The starting design is a nanobody of 119 residues, set against the helices and strands of an archaeal chorismate pyruvate-lyase.

Target: MNKTFSPEEHRHVDTTTAKIWSLSMSHGLLPIHRVLLGHDGSMTNLLELISCCEVALRTIKQSVVPCPREVAALLAVDVGEPVNERDIIIVRSRDGSPLLYARSYTPLSRLKPAFKADLMRADIPIGKIMQRHRIEARREILDVGYLSSDRRLEELLACPGPYLWRTYNIITQGKPLITVKEYFPASL

Starting binder: EVQLVESGGGVVQPGGSLRLSCAASGFTFSDSSMSWVRQAPGKGPEWVSSIITAINITLYADSVKGRFTISRDNSKNTLYLQMNSLRPEDTALYYCAKEFDFDPGPEYSSQGTLVTVSS

The two are predicted to dock like this:
């Protein structure tokens, strides 16, 4: 890396990385926090490595809803278009303690029938569905942040703040397939 | 305890301009998508404009596109709506709202500020 570093000068090329660096400086984040926010791999695998134990994904809620305006913009679909809304929590398998809460939206119109059928069962993690259907995809991180406290997250995660969050799209064949927001406690 | 307080409404002649403000507290303003909504007398709410933070875009209803500009000042926790070339059909109570994001939780709106466009 031979470029002269300036956080403001790197915004257009590497905006998410620059924001993660800024958050890290502002809040004293550890290297593992920066990895959690910025990695483009399996979150469940990463959490297993960090926790040194198996994790489990539990679906809290799933339903087909009219696409909200912000979500429609992220997915490049029409407001009101049918989307699958899925809330999940990832827990340590050993004791059930929560590690991460996520909400995702998936436009039904972009799903092949077999993928849609698996999704509607609500008992298969999206990553496993993608693996089963051999979907080649990349994750595009859209935004990251820090939240000092939140009553809803404290209930969901059984942990007071602060929390870290990220929003990303899963992209396949040049189109957003899923948009996801993940929250995890900084004490992770 | 999200709080949104609008100001800047008033009476203006057709073709005039107004700038609405919405002071926000109780949440991380810079991370939140925000909207303006209006309600004309005897009608239901009509979406006017939004800022979508995650992808840094602004959106406008067709009826206001080219005349209204949404903006924000994160240092002041304030959302703005610059309204130019006002028409009598823009007469309404204008609200700001925190967009529903991915979080499970209540959405809040404000009391509004009245804009009247008449000669």
């Amino acid at each position: 890396m031979n470029k002269t570093f300036s956080p403001e000068e790197h915004r257009h090329v590497d905006t998410t990385t620059a924001k993660i660096w800024s958050l890290s400086m502002s809040h004293g984040l550890l290297p593992i926090h920066r990895v959690l926010l910025g990695h483009d791999g399996s979150m469940t695998n990463l959490l297993e490595l960090i926790s040194c134990c198996e994790v489990a994904l539990r679906t809290i809620k799933q339903s087909v809803v009219p696409c909200p305006r912000e979500v429609a913009a992220l997915l490049a679909v029409d407001v009101g278009e049918p989307v699958n809304e899925r809330d999940i929590i990832i827990v340590r398998s050993r004791d059930g303690s929560p590690l991460l809460y996520a909400r995702s939206y998936t436009p039904l119109s972009r799903l092949k029938p077999a993928f849609k059928a698996d999704l509607m069962r609500a008992d298969i993690p999206i990553g496993k569905i993608m693996q089963r259907h051999r979907i080649e995809a990349r994750r595009e991180i859209l935004d990251v942040g820090y939240l000092s406290s939140d009553r809803r997250l404290e209930e969901l995660l059984a942990c007071p703040g602060p929390y870290l969050w990220r929003t990303y799209n899963i992209i396949t064949q040049g189109k957003p397939l899923i948009t996801v927001k993940e929250y995890f406690p900084a004490s992770l | 305890e999200v709080q949104l307080v609008e100001s800047g409404g008033g009476v203006v002649q057709p073709g005039g301009s107004l700038r609405l403000s919405c002071a926000a507290s109780g949440f991380t303003f810079s991370d939140s998508s925000m909207s303006w909504v209006r309600q004309a007398p005897g009608k239901g709410p009509e979406w006017v404009s939004s800022i979508i933070t995650a992808i840094n875009i602004t959106l406008y209803a067709d009826s206001v596109k080219g005349r209204f500009t949404i903006s924000r000042d994160n240092s002041k926790n304030t959302l703005y709506l610059q309204m130019n070339s006002l028409r009598p059909e823009d007469t309404a109570l204008y609200y700001c709202a925190k967009e529903f994001d991915f979080d499970p939780g209540p959405e809040y709106s404000s009391q509004g500020t009245l804009v009247t466009v008449s000669s």

All structures and effects on binding here are computed, and none has been tested experimentally. Numbering runs sequentially along each chain, not by an antibody scheme.

On the helical side, binder Ser33 hydrogen-bonds to target Glu70, while binder Trp47, Ile52 and Ile55 cover target Arg69, Glu70, Ala73 and Leu74. On the strands, binder Asp31 rests against target Trp165, and binder Phe102 makes a backbone hydrogen bond to target Arg103. Binder Asp103 forms a salt bridge with target Arg152, close to the target's like-charged Asp150.

## Phe100 to glutamate

Binder Phe100 grazes target Glu70, Arg103 and Tyr105. Does glutamate in its place improve predicted binding? No, it makes it far worse, and no reliable pose emerges. The added negative charge may be repelled by target Glu70.

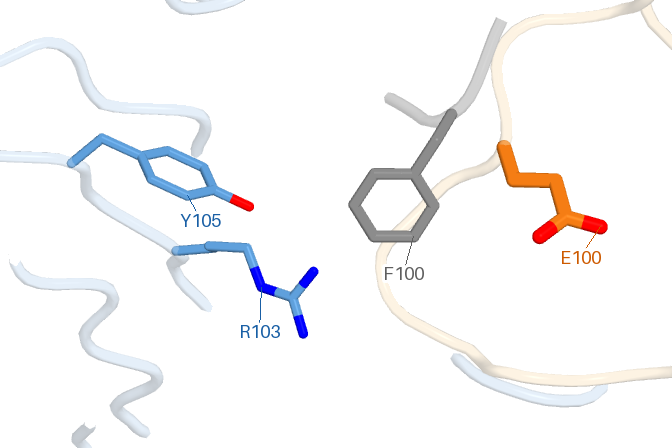
Glutamate (orange) in place of Phe100 (gray), overlaid on the starting pose beside target Arg103 and Tyr105 (blue). Dashes in these pictures mark polar contacts in a single prediction; the discussion ignores those that don't recur across predictions.

## Ile55 to leucine

Binder Ile55 nestles against target Ala73, Leu74 and Leu142. Is predicted binding weaker or stronger with leucine in its place? Much weaker, and the mutant cannot be placed with confidence. Both side chains are nonpolar and equally large, so this patch probably selects for shape.

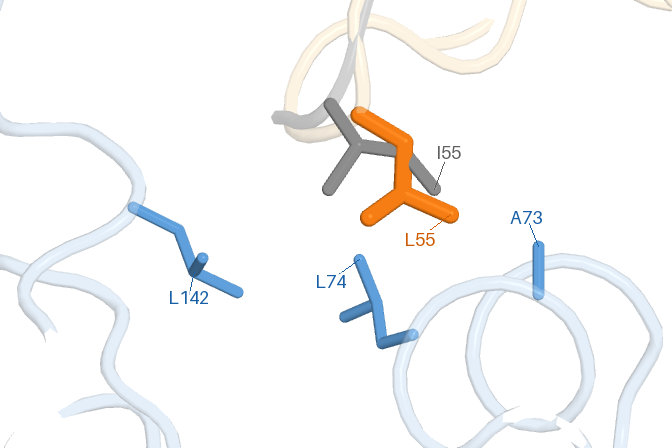
Leucine in place of Ile55, overlaid on the starting pose beside target Ala73, Leu74 and Leu142.

## Phe102 to arginine

Binder Phe102 has a backbone hydrogen bond to target Arg103. Which way does modeled binding move with arginine in place of Phe102? Sharply downward, leaving no convincing pose. A positive charge may sit poorly beside target Arg103, and losing the ring may itself be costly.

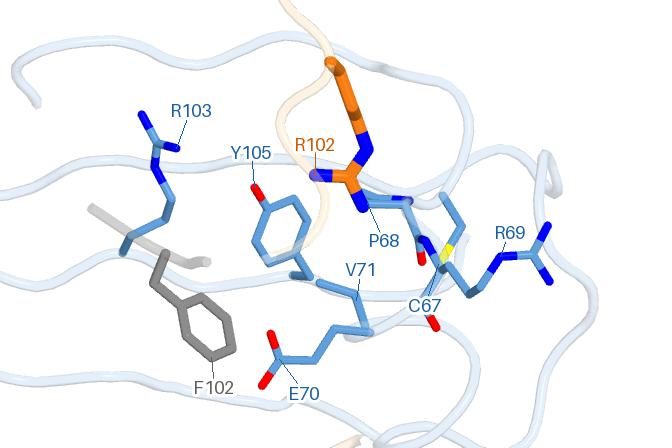
Arginine in place of Phe102, overlaid on the starting pose beside target Glu70, Val71, Arg103 and Tyr105.

## Phe102 to serine

At that same contact with target Arg103, is serine in place of Phe102 a predicted upgrade or downgrade? A large downgrade, again without a dependable pose. A small neutral residue fails as a long charged one does, suggesting that the ring's nonpolar bulk matters.

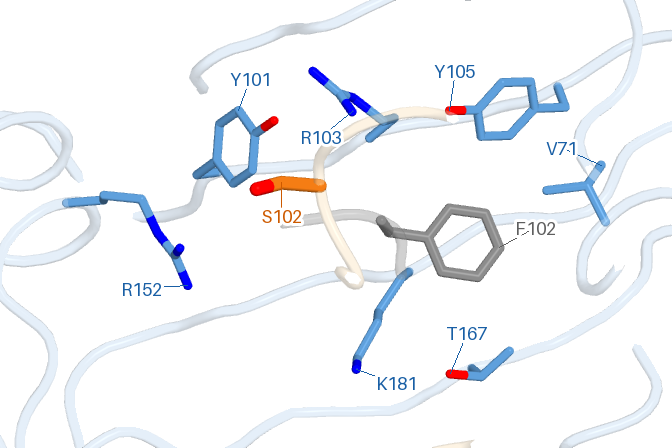
Serine in place of Phe102, overlaid on the starting pose beside target Val71, Arg103, Tyr105 and Lys181.

## Asp101 to alanine

Binder Asp101 only brushes target Arg103 and Lys181. Does alanine in its place make a better predicted binder? Yes, a far better one, and this becomes the best design so far.

Ala101 fits against target Pro68 and Tyr105, with backbone hydrogen bonds to target Arg103 and Tyr105. Binder Glu99 and Phe102 now both meet target Glu70, although Glu99 shares its charge. Shedding a poorly paired carboxylate, which is costly to bury, probably lets the loop settle closer.

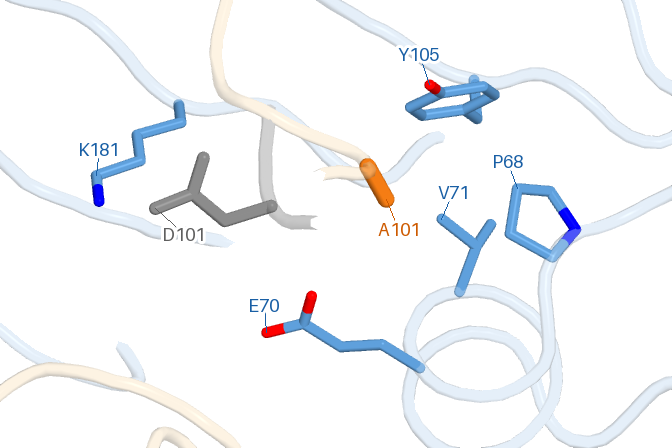
Alanine in place of Asp101, with target Pro68, Glu70, Val71, Tyr105 and Lys181.

## Ala54 to proline

Binder Ala54 lightly touches target Leu74, Leu142 and Asp143. With Ala101 carried forward, is computed binding weaker or stronger with proline in place of Ala54? Much weaker. The binder adopts a different pose, with Pro54 against target Trp165. Proline's constrained backbone may reshape the loop that holds binder Ile52 and Ile55.

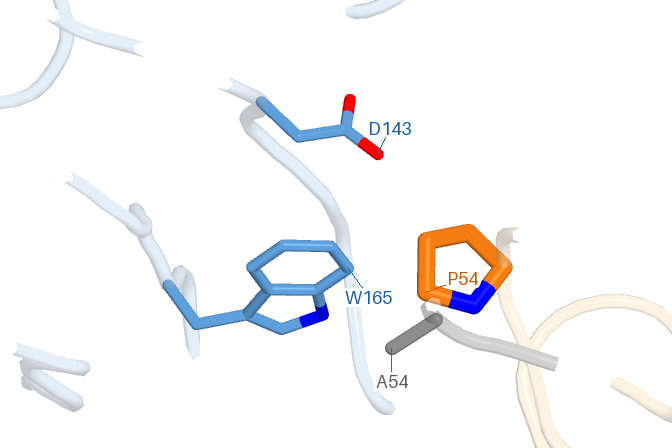
Proline in place of Ala54 beside target Asp143 and Trp165, with the earlier binder overlaid on the mutant's pose.

## Phe100 to asparagine

Binder Phe100 now just skims target Arg103. Which direction does predicted binding take with asparagine in its place? Upward, and Asn100 joins Ala101 in the best design so far.

Asn100 also scarcely reaches target Arg103. Binder Asp103, however, trades a backbone hydrogen bond to that arginine for a salt bridge with target Lys181 and a hydrogen bond to target Tyr183. The benefit may therefore be indirect. The ring appears dispensable, which points to charge as glutamate's problem, though that mutant still carried Asp101.

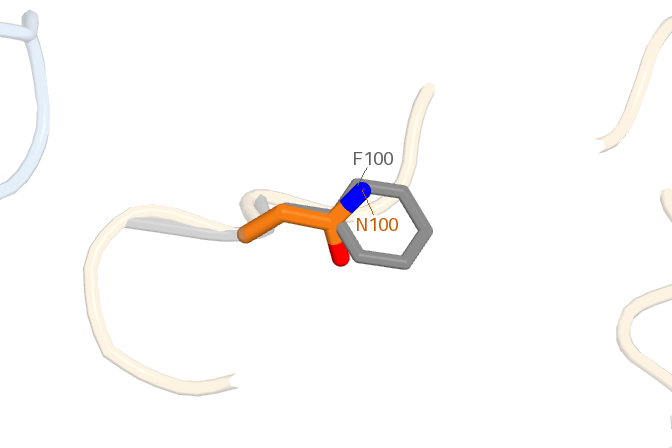
Asparagine in place of Phe100, with no target residue near enough to draw.

## Ser33 to threonine

Binder Ser33 lies against target Glu70 and hydrogen-bonds to it. Is threonine in its place an upgrade or a downgrade for modeled binding? A steep downgrade, with no trustworthy pose. Threonine keeps the hydroxyl, so its extra methyl group probably crowds the site.

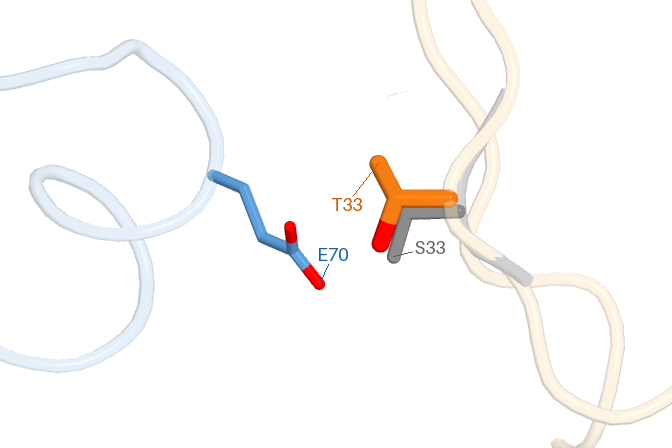
Threonine in place of Ser33, overlaid on the earlier pose beside target Glu70.

## Ile55 to arginine

Binder Ile55 still covers target Ala73, Leu74 and Leu142. Is arginine in its place expected to improve binding? No, this mutant fares far worse.

Arg55 forms a salt bridge with target Glu140, but packing is lost between binder Ile52, Glu99 and Ala101 and target Ala73, Glu70 and Tyr105, respectively. As with leucine, the likely cost is isoleucine's close fit, which the new charge pair does not seem to repay.

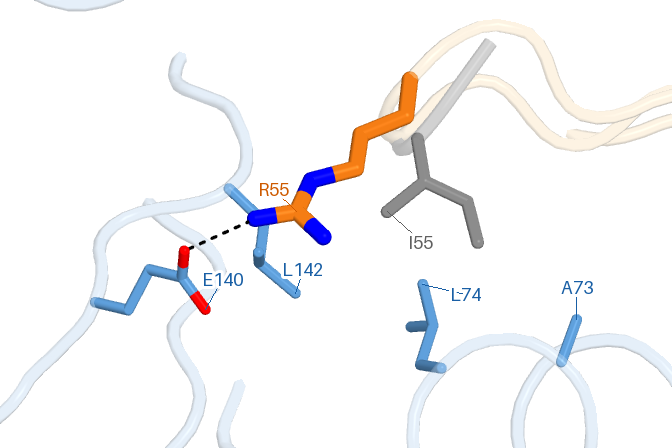
Arginine in place of Ile55, with target Ala73, Leu74, Glu140 and Leu142.

## Ser50 to alanine

Binder Ser50 makes glancing contact with target Arg69. Is predicted binding weaker or stronger with alanine in its place? Neither; it is about the same, and serine stays. Ala50 touches that arginine just as lightly, so the hydroxyl seems to contribute little.

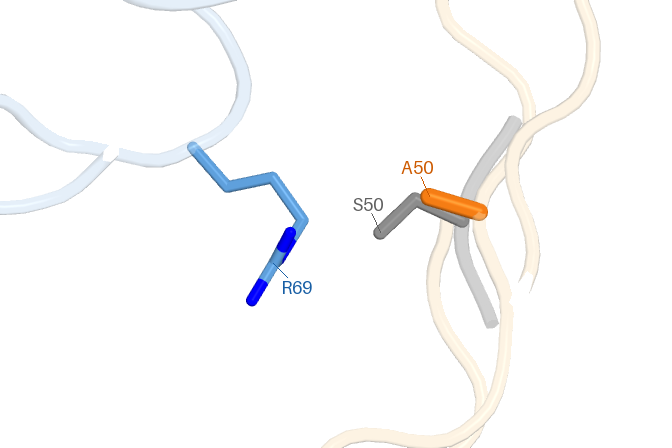
Alanine in place of Ser50, with target Arg69.

## Ile52 to histidine

Binder Ile52 presses against target Glu70 and Ala73. Where does computed binding go with histidine in its place? Far downward, and the binder's placement becomes uncertain. A flat, polar ring probably cannot match isoleucine's fit against the helix.

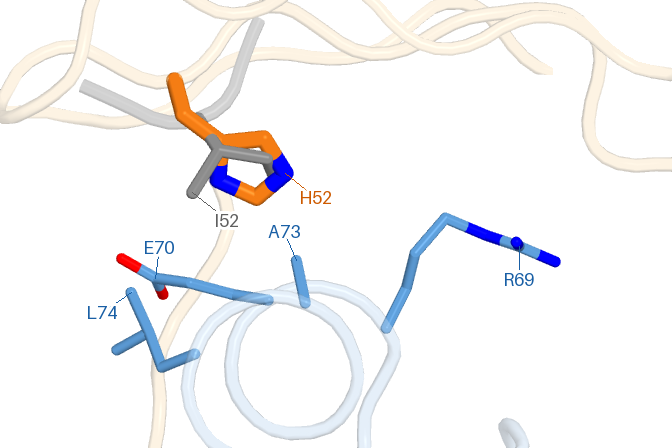
Histidine in place of Ile52, overlaid on the earlier pose beside target Arg69, Glu70, Ala73 and Leu74.

## Ser33 to arginine

Binder Ser33 holds target Glu70 through a hydrogen bond and close packing. Is arginine in its place a predicted upgrade or downgrade? A major downgrade, and no credible pose appears. Arginine could in principle pair with glutamate, but, as with threonine, there seems to be too little room.

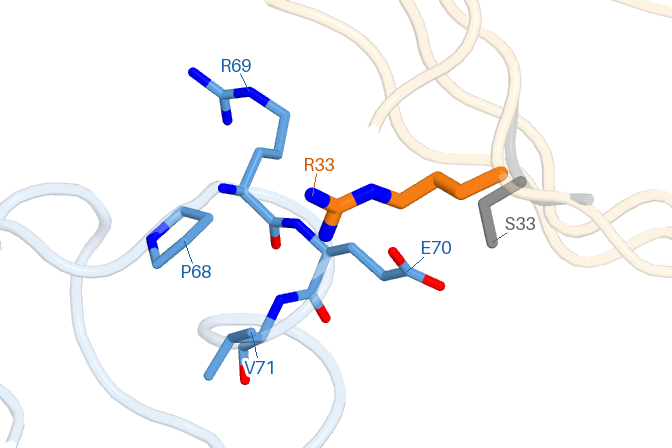
Arginine in place of Ser33, overlaid on the earlier pose beside target Pro68, Arg69, Glu70 and Val71.

## Ser50 to leucine

Binder Ser50 is only just in reach of target Arg69. Does leucine in its place improve modeled binding? No, it makes it far worse, leaving the pose in doubt. Since alanine is tolerated, added bulk is a likelier cause than the missing hydroxyl.

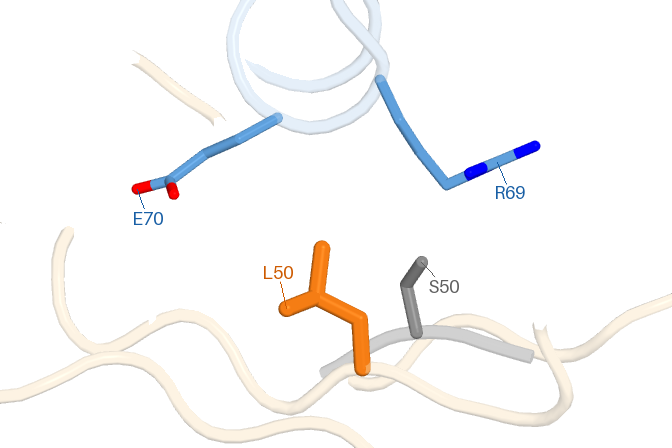
Leucine in place of Ser50, overlaid on the earlier pose beside target Arg69 and Glu70.

## Pro104 to tryptophan

Binder Pro104 leans on target Arg152. Is binding expected to be weaker or stronger with tryptophan in its place? Neither; it is roughly level, and proline stays.

Trp104 hydrogen-bonds to target Tyr101 and spreads over target Tyr101, Arg152, Leu153 and Leu156. These broader contacts do not explain the flat result.

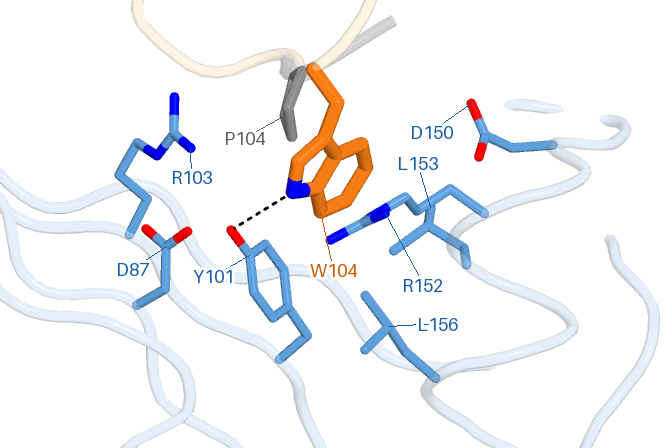
Tryptophan in place of Pro104, with target Tyr101, Arg152, Leu153 and Leu156.

## Ala54 to histidine

Binder Ala54 sits at the fringe of target Leu74, Leu142 and Asp143. Which way does predicted binding move with histidine in its place? Steeply downward. His54 lies against target Asp143, Trp165 and Thr167, while binder Glu99 loses its packing with target Glu70. Like proline, histidine may disturb the binder's seating where a small residue fits.

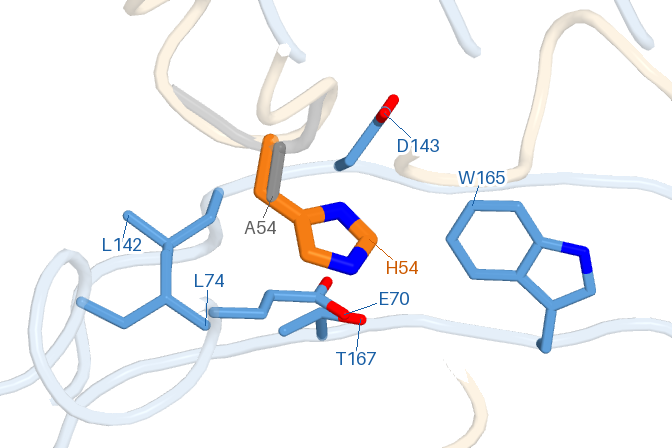
Histidine in place of Ala54, with target Glu70, Asp143, Trp165 and Thr167.

## What this target wants

The best design overall has asparagine in place of Phe100 and alanine in place of Asp101, and is predicted to bind far better than the start, with a confidently modeled interface.

Final binder: EVQLVESGGGVVQPGGSLRLSCAASGFTFSDSSMSWVRQAPGKGPEWVSSIITAINITLYADSVKGRFTISRDNSKNTLYLQMNSLRPEDTALYYCAKENAFDPGPEYSSQGTLVTVSS

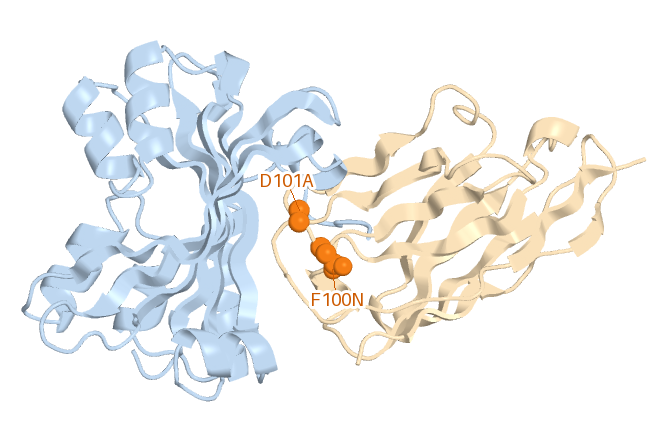
The final complex, with the target pale blue, the binder pale orange and the side chains that differ from the start as orange spheres.

Along the target helix bearing Glu70, the predictions favor a close fit: a small hydrogen-bonding serine at binder position 33 and nonpolar isoleucines at 52 and 55. Binder Trp47 and Asp31 add contacts with target Arg69 and Trp165, respectively, though neither is varied here.

In the binder's long loop, they favor neutral asparagine at 100, compact alanine at 101 and aromatic phenylalanine at 102. That phenylalanine spans helix and strands, touching target Glu70, Val71, Leu74, Arg103, Tyr105, Thr179 and Lys181. Beside it, binder Asp103 pairs with target Lys181 and Tyr183, while binder position 104 accepts either proline or tryptophan.

The predictions argue against acidic residues at binder positions 100 and 101, larger side chains at 33, 50 and 54, and giving up the ring at 102 or either isoleucine. Even conservative swaps can be costly on this surface, and a new contact is a poor trade when it loosens the packing already there.